A binder for this site on the toxin CcdB from Microvirga has to cover hydrophobic side chains spread over strands, loops and a C-terminal helix, while also satisfying the charges and backbone groups among them. Burying the first kind of surface is favorable, but taking water from the second is costly unless new partners are supplied.

The target sequence: MSQFNVYAGVGRSGRLVVDLQSNILEPIATRMVAPLFLKSETKVITELTPMVSIDGRDLVVMIPLMASIPVRELQRPVGSLASYQDAIKRALDLLFLGF

The starting design, a helical minibinder of 94 residues: SSEEIREDAFKFLNESAAEGLVPSWLGPETEEEKKARKKNKKKFKEAAEKFIEKQEKKYGKMSEKSKKLARAFYENAASGKGADLEKLEEILNS

A model of the two together, with the target as the first chain:
Amino acid sequence: MSQFNVYAGVGRSGRLVVDLQSNILEPIATRMVAPLFLKSETKVITELTPMVSIDGRDLVVMIPLMASIPVRELQRPVGSLASYQDAIKRALDLLFLGF
Amino acid sequence: SSEEIREDAFKFLNESAAEGLVPSWLGPETEEEKKARKKNKKKFKEAAEKFIEKQEKKYGKMSEKSKKLARAFYENAASGKGADLEKLEEILNS
Repeated sequence: MSQFNVYAGVGRSGRLVVDLQSNILEPIATRMVAPLFLKSETKVITELTPMVSIDGRDLVVMIPLMASIPVRELQRPVGSLASYQDAIKRALDLLFLGF
Repeated sequence: SSEEIREDAFKFLNESAAEGLVPSWLGPETEEEKKARKKNKKKFKEAAEKFIEKQEKKYGKMSEKSKKLARAFYENAASGKGADLEKLEEILNS
């Protein structure tokens, strides 16, 4: 289980999520994640909702909707957004630090 | 460091979720989840102020923008309606 892994089939809606949590201090029961939305499903806020591409699909990382999810929900790894980690971390910093 | 700040924020958010905060995008709330969210609504509102107090004690004074963002984040999470993205964008551009 690694930071920035993408999981499919999460929740009753079957949504894609990205794992945001560092592995330095591993909580056994939960991980902080953000859902991935289609661009058509949401408003895009420059830098706060990074745009990414997974398997040719254009998705939006919804940092403002991040939440804690039980580890047992993260059963279907399908890829990684580690190559976008700078953009994702910038969005987190905007939310937590305001700059 | 920014990494430490993010980790502390994640720890605090994980603790808040244990008190019945379920994200709107996970799917329709069960009646139990809705009841828990409504029961803890004032507690989540207070959580933003506790987060700010903890961060300022450890890392020094937060900007007014950062405090507004933290409050908006917790308010959105407690509402059960997702994020008010227009409000967040307004704060970021202030």

All structures and outcomes here were predicted computationally, and none was tested by experiment.

## Round 1: N14Q and S16T

Both changes lay in binder helix 1. N14 hydrogen-bonded to target Q21, T30 and S68 and rested against M32, while S16 made no steady contact. The variant was predicted to bind more strongly, and both changes were kept. Q14 retained all those partners but S68, and binder E3 gained a salt bridge to target K89. The longer amide may have fitted better, though T16 could also have contributed.

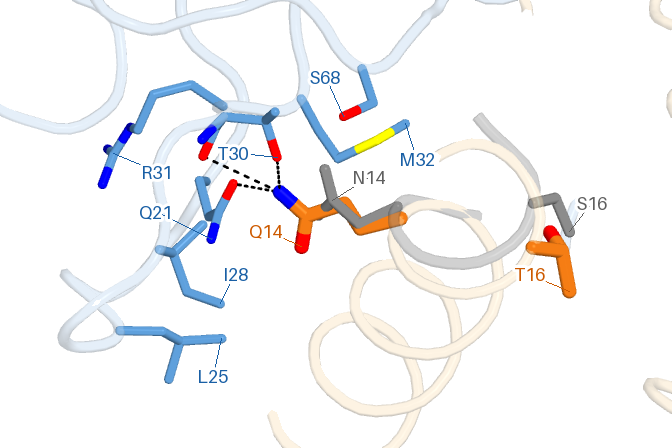
N14Q and S16T with target Q21, T30, M32 and S68, showing old side chains in gray, new ones in orange and target residues in blue. Here and below, any dashes link polar atoms that lie close in one sampled model; the text goes by what most predictions agree on, which may be fewer bonds.

## Round 2: Y74F

Binder Y74, in helix 3, had no lasting contact with the target. Removing its hydroxyl was expected to improve binding, and F74 was carried forward. It made no steady contact either, so the interface offered no explanation.

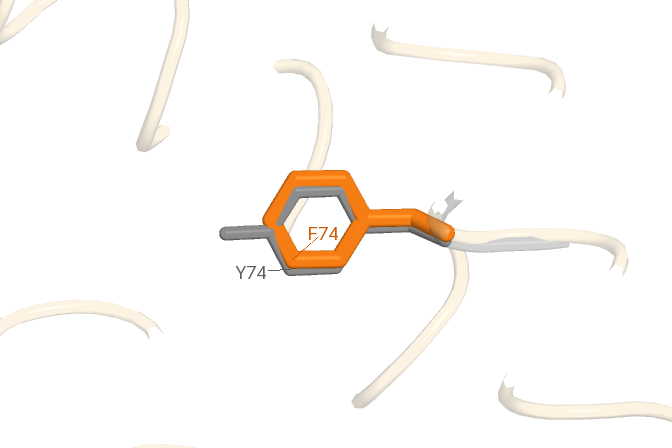
Y74F, with no target residue near enough to draw.

## Round 3: A72L and L88Y

Binder A72 in helix 3 had no regular target partner, while L88 in helix 4 lay against target L48 and P64. The prediction was a gain in affinity, and both changes stayed. Y88 kept those partners and reached target L95, while L72 found none. The larger ring plausibly filled this hydrophobic patch better, but it was not tested alone.

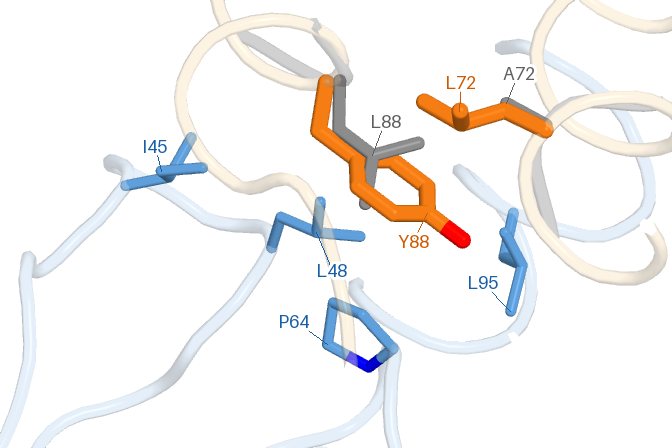
L88Y and A72L with target I45, L48, P64 and L95.

## Round 4: F73A

From helix 3, binder F73 touched target P64, M66 and L95. Following F73A, the target was expected to be bound less well than by the best design so far, so F73 stayed. Alanine only grazed target L95 and F96, and several contacts elsewhere disappeared. Removing the ring likely left a hollow in the interface.

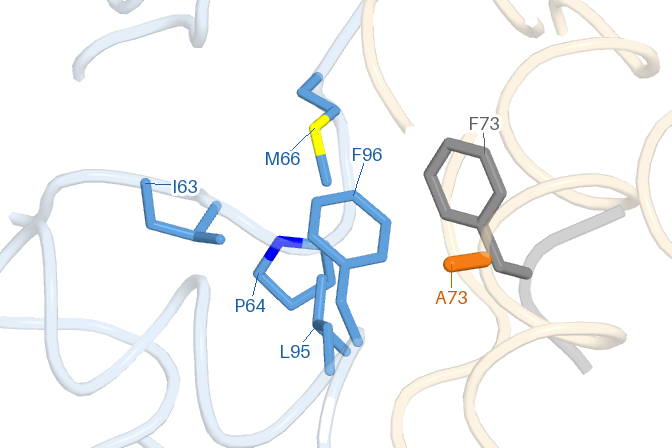
F73A with target P64, M66, L95 and F96.

## Round 5: Q14L and E89Y

Binder Q14 hydrogen-bonded to target Q21 and T30, and E89 in helix 4 formed a salt bridge with target K43. The variant was predicted to bind less strongly and was dropped. L14 rested on target I28 and M32, and Y89 just brushed I45. Hydrophobic contact apparently could not repay the polar bonds lost at one or both sites.

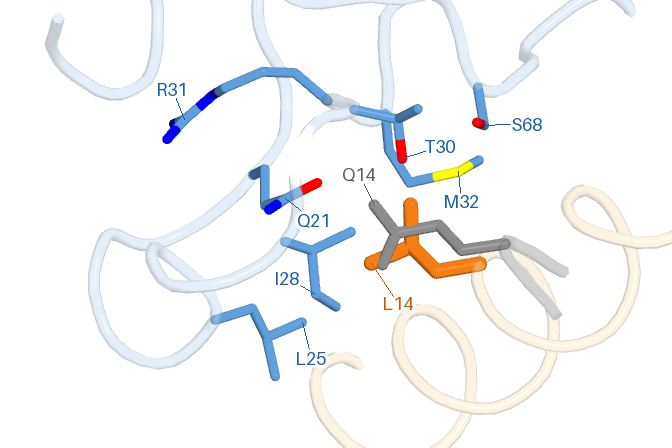
Q14L with target Q21, I28, T30 and M32.

## Round 6: A83P and Y88F

Binder loop residue A83 sat against target P64 and L65, and Y88 against target L48, P64 and L95. The pair impaired modelled binding and was discarded. P83 lost target P64, and F88 lost L95. Neither phenylalanine nor the earlier leucine matched tyrosine's reach, which may have mattered, though proline could also have strained the loop.

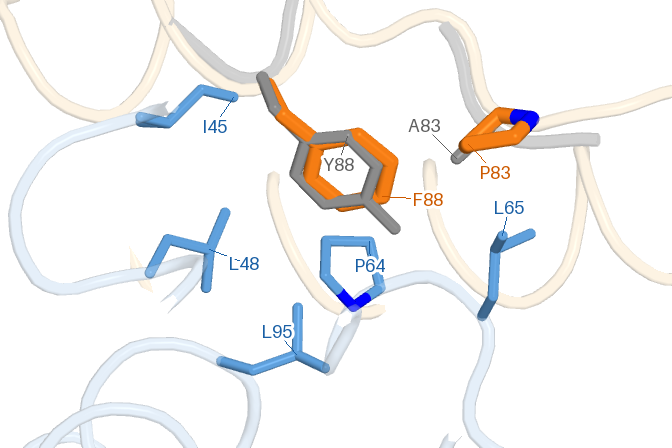
Y88F and A83P with target L48, P64, L65 and L95.

## Round 7: A70R

Binder A70, in helix 3, made no steady target contact. Arginine brought essentially no change in predicted affinity and was not adopted. R70 lay on target F96 and hydrogen-bonded to its backbone, but binder F10 lost F96, and binder S66 lost its bond to target L97. Gains and losses may have cancelled.

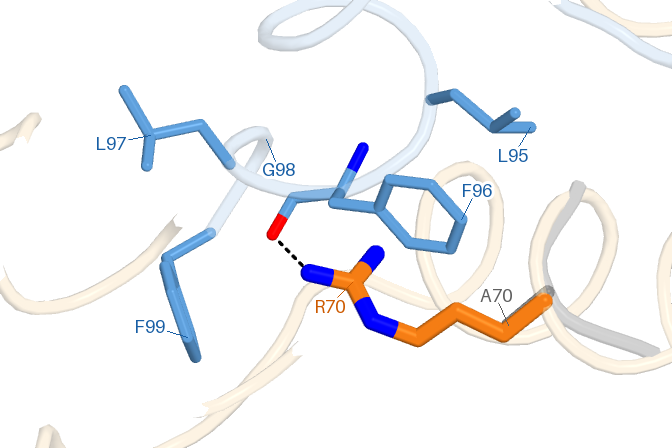
A70R with target residues L95 through F99.

## Round 8: R6L, F10Y, Q14L and E89K

Binder R6 and E89 formed salt bridges with target D93 and K43, respectively. In helix 1, F10 nestled among target L20, Q21, M32, L92 and F96, and Q14 bonded to target Q21 and T30. After these changes, modelled binding was far worse than for the best design so far, and none was kept. Both bridges and the Q14 hydrogen bonds vanished, while Y10 lost target L20, L92 and F96. The polar losses likely added up, and lysine near target K43 may have brought repulsion.

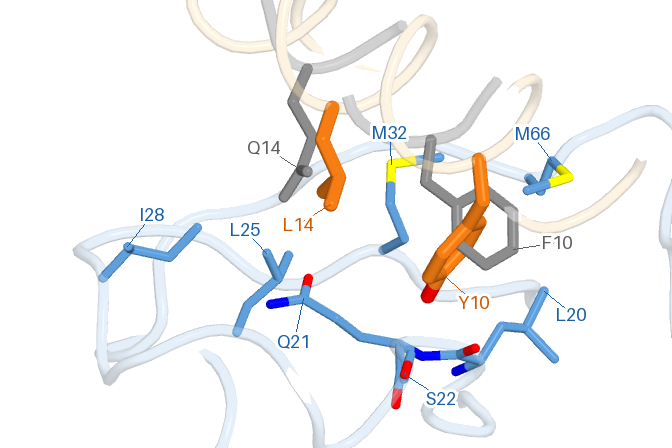
F10Y and Q14L with target L20, Q21, L25, M32 and M66.

## Round 9: K11E, E19L, L26F and A70R

Binder K11 and E19 in helix 1, like A70, lacked steady target partners. Loop residue L26 touched target V10 and paired its backbone with R12 and S13. This variant was predicted to bind more strongly, and all four changes were retained. F26 preserved the pairing and lay against target G11 and E73, R70 bonded to the backbone of target L95 and F96, and E11 and L19 remained unpartnered. Since A70R alone had been neutral, the gain presumably needed at least one other change.

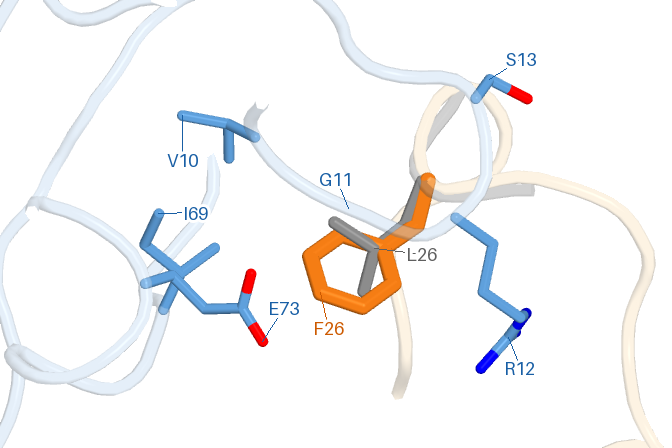
L26F with target V10, G11, R12, S13 and E73.

## Round 10: S2M, L69V, R70V and F73V

Binder S2 skimmed target D93 and L97, and L69 skimmed L94 and L95. Binder R70 held the target backbone, while F73 covered target P64, M66 and L95. Together the changes were expected to impair binding severely, and they were dropped. Although M2 settled against target D93, L97 and F99, V70 lost the hydrogen bonds and V73 reached only L95. As with F73A, shrinking position 73 was a likely cause.

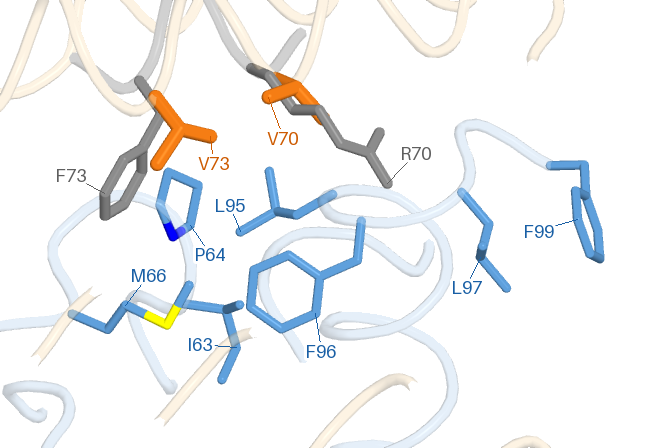
R70V and F73V with target P64, M66, L95 and F96.

## Round 11: M62K and L85Q

The binder's loop residue M62 touched target F99, and L85 in helix 4 met the target's K43, I45, M62 and P64. The computed result was a loss in affinity, so neither change survived. K62 left F99, while Q85 hydrogen-bonded to target T42 and the K43 backbone but gave up target M62 and P64. The new bonds seemingly did not offset the lost hydrophobic packing.

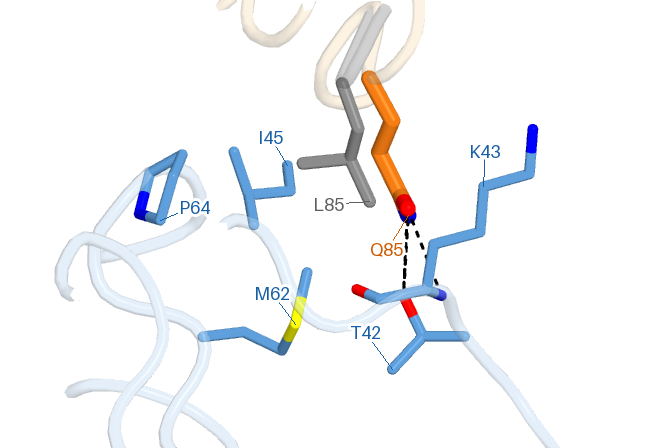
L85Q with target T42, K43, I45, M62 and P64.

## Round 12: F10W and M62K

Binder F10 now contacted target L20, Q21, M32, M66 and L92, and binder M62 still met target F99. With both replaced, the target was predicted to be held less well, and the variant was set aside. W10 kept only M32, and K62 had no steady partner. Tryptophan may have been too bulky, but M62K, shared with the previous round, was equally suspect.

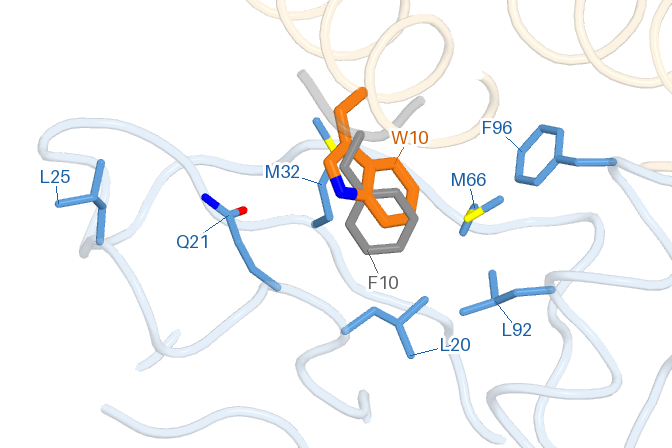
F10W with target L20, Q21, M32, M66 and L92.

## Round 13: E7H and M62V

Binder E7 in helix 1 lightly touched target S22 and I24, and binder M62 leaned on target F99. The variant was expected to bind about as strongly and was not taken forward. H7 met target L25, and V62 touched L97 and F99. Unlike lysine, valine preserved the F99 contact, which may explain the tolerance.

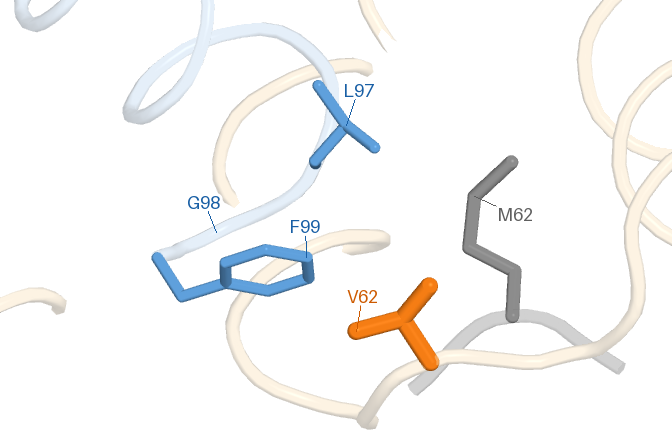
Binder M62V with target L97, G98 and F99.

## Round 14: F10L and E86D

Binder F10 occupied its patch around target M32, while E86 in helix 4 scarcely reached target K43. These changes made little difference to computed binding and were not kept. L10 retained only M32, but D86 formed a salt bridge with K43. Either the bridge compensated, or the ring mattered less than its contacts suggested.

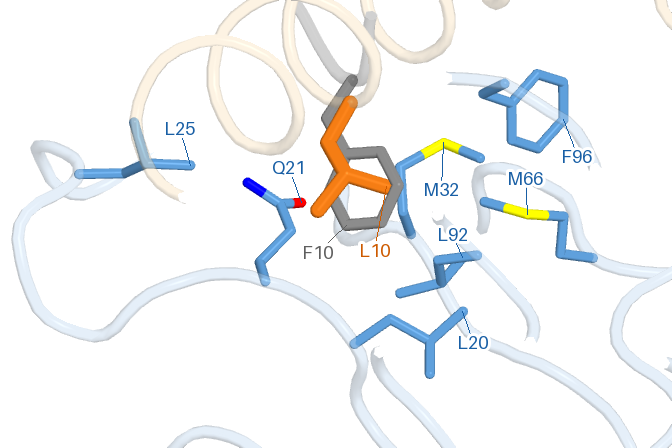
F10L with target L20, Q21, M32, M66 and L92.

## Round 15: F26L, Q55R, M62F and L85F

Binder F26 lay against target G11 and E73, binder Q55 (helix 2) and M62 against target F99, and L85 in the patch around target I45 and P64. The prediction was a large loss in affinity, and the set was rejected. Neither R55 nor F62 held F99, F85 lost P64, and L26 returned to target V10. Uncovering the target's terminal ring may have contributed, though no single change could be blamed.

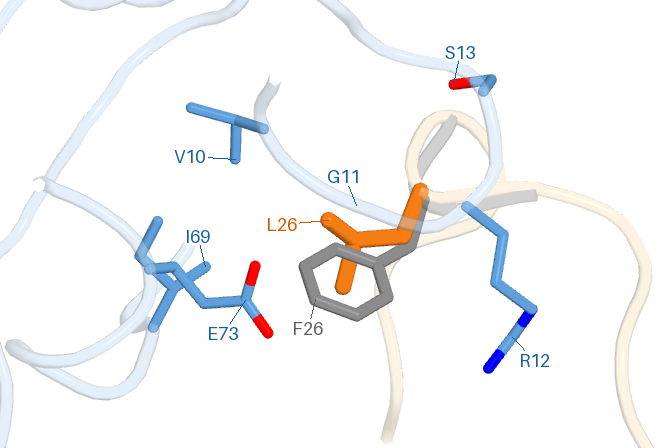
F26L with target V10, G11, R12, S13 and E73.

## Round 16: W25L and S66Q

Binder loop residue W25 sat among target R15, V17, V33, P35, F37 and L65 and hydrogen-bonded to the L65 backbone. S66 in binder helix 3 bonded to the backbone of target L97. Following these changes, expected binding fell below that of the best design so far, which stood. L25 packed only against target P35, with a backbone bond to S13, and Q66 traded its bond for contact with target G98. Leucine likely underfilled the pocket, though S66Q may have shared the cost.

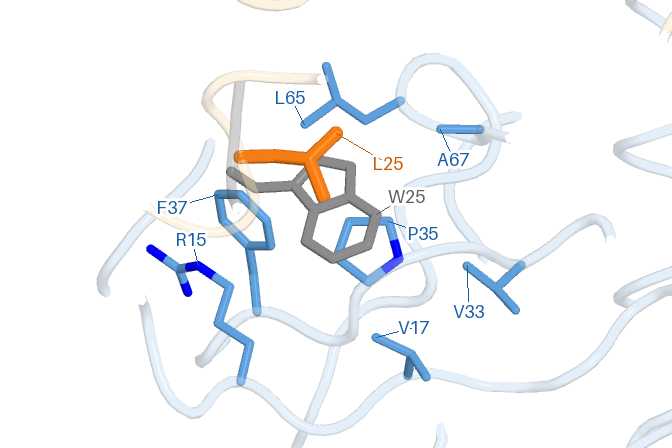
W25L with target R15, V17, V33, P35, F37 and L65.

## The resulting design

The best design came from round 9 and carried K11E, N14Q, S16T, E19L, L26F, A70R, A72L, Y74F and L88Y. It was predicted to bind far better than the start, with a confidently modelled interface.

Its sequence: SSEEIREDAFEFLQETAALGLVPSWFGPETEEEKKARKKNKKKFKEAAEKFIEKQEKKYGKMSEKSKKLRRLFFENAASGKGADLEKYEEILNS

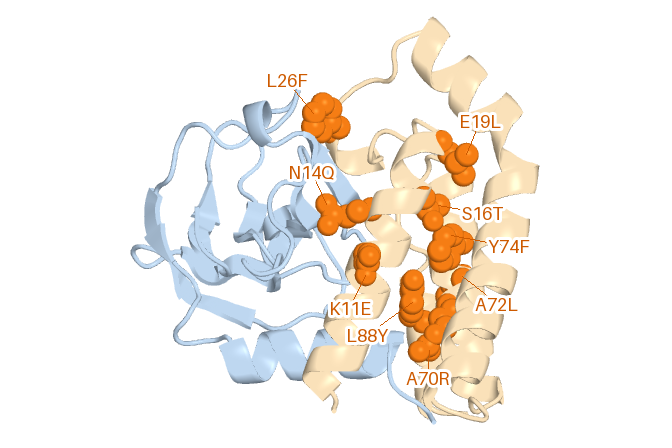
The final complex, with the target pale blue, the binder pale orange and side chains that differ from the start as orange spheres.

The predictions favored large aromatics on the target's hydrophobic patches: binder F73 over target P64, M66 and L95, binder Y88 beside it, and binder W25 in the pocket around target P35. Of these, only F73 was tested alone. The best design also had F26 on the binder loop paired with target R12 and S13, leucine at binder position 85, and methionine at 62 against target F99, where valine seemed acceptable.

Around that core, the predictions favored matched polar partners: an amide at binder position 14 for target Q21 and T30, binder R6 for target D93, and binder E89 for target K43. They argued against shrinking the aromatics at binder positions 25 and 73, putting polar side chains at 62 and 85, or trading those polar pairings for hydrophobic contact.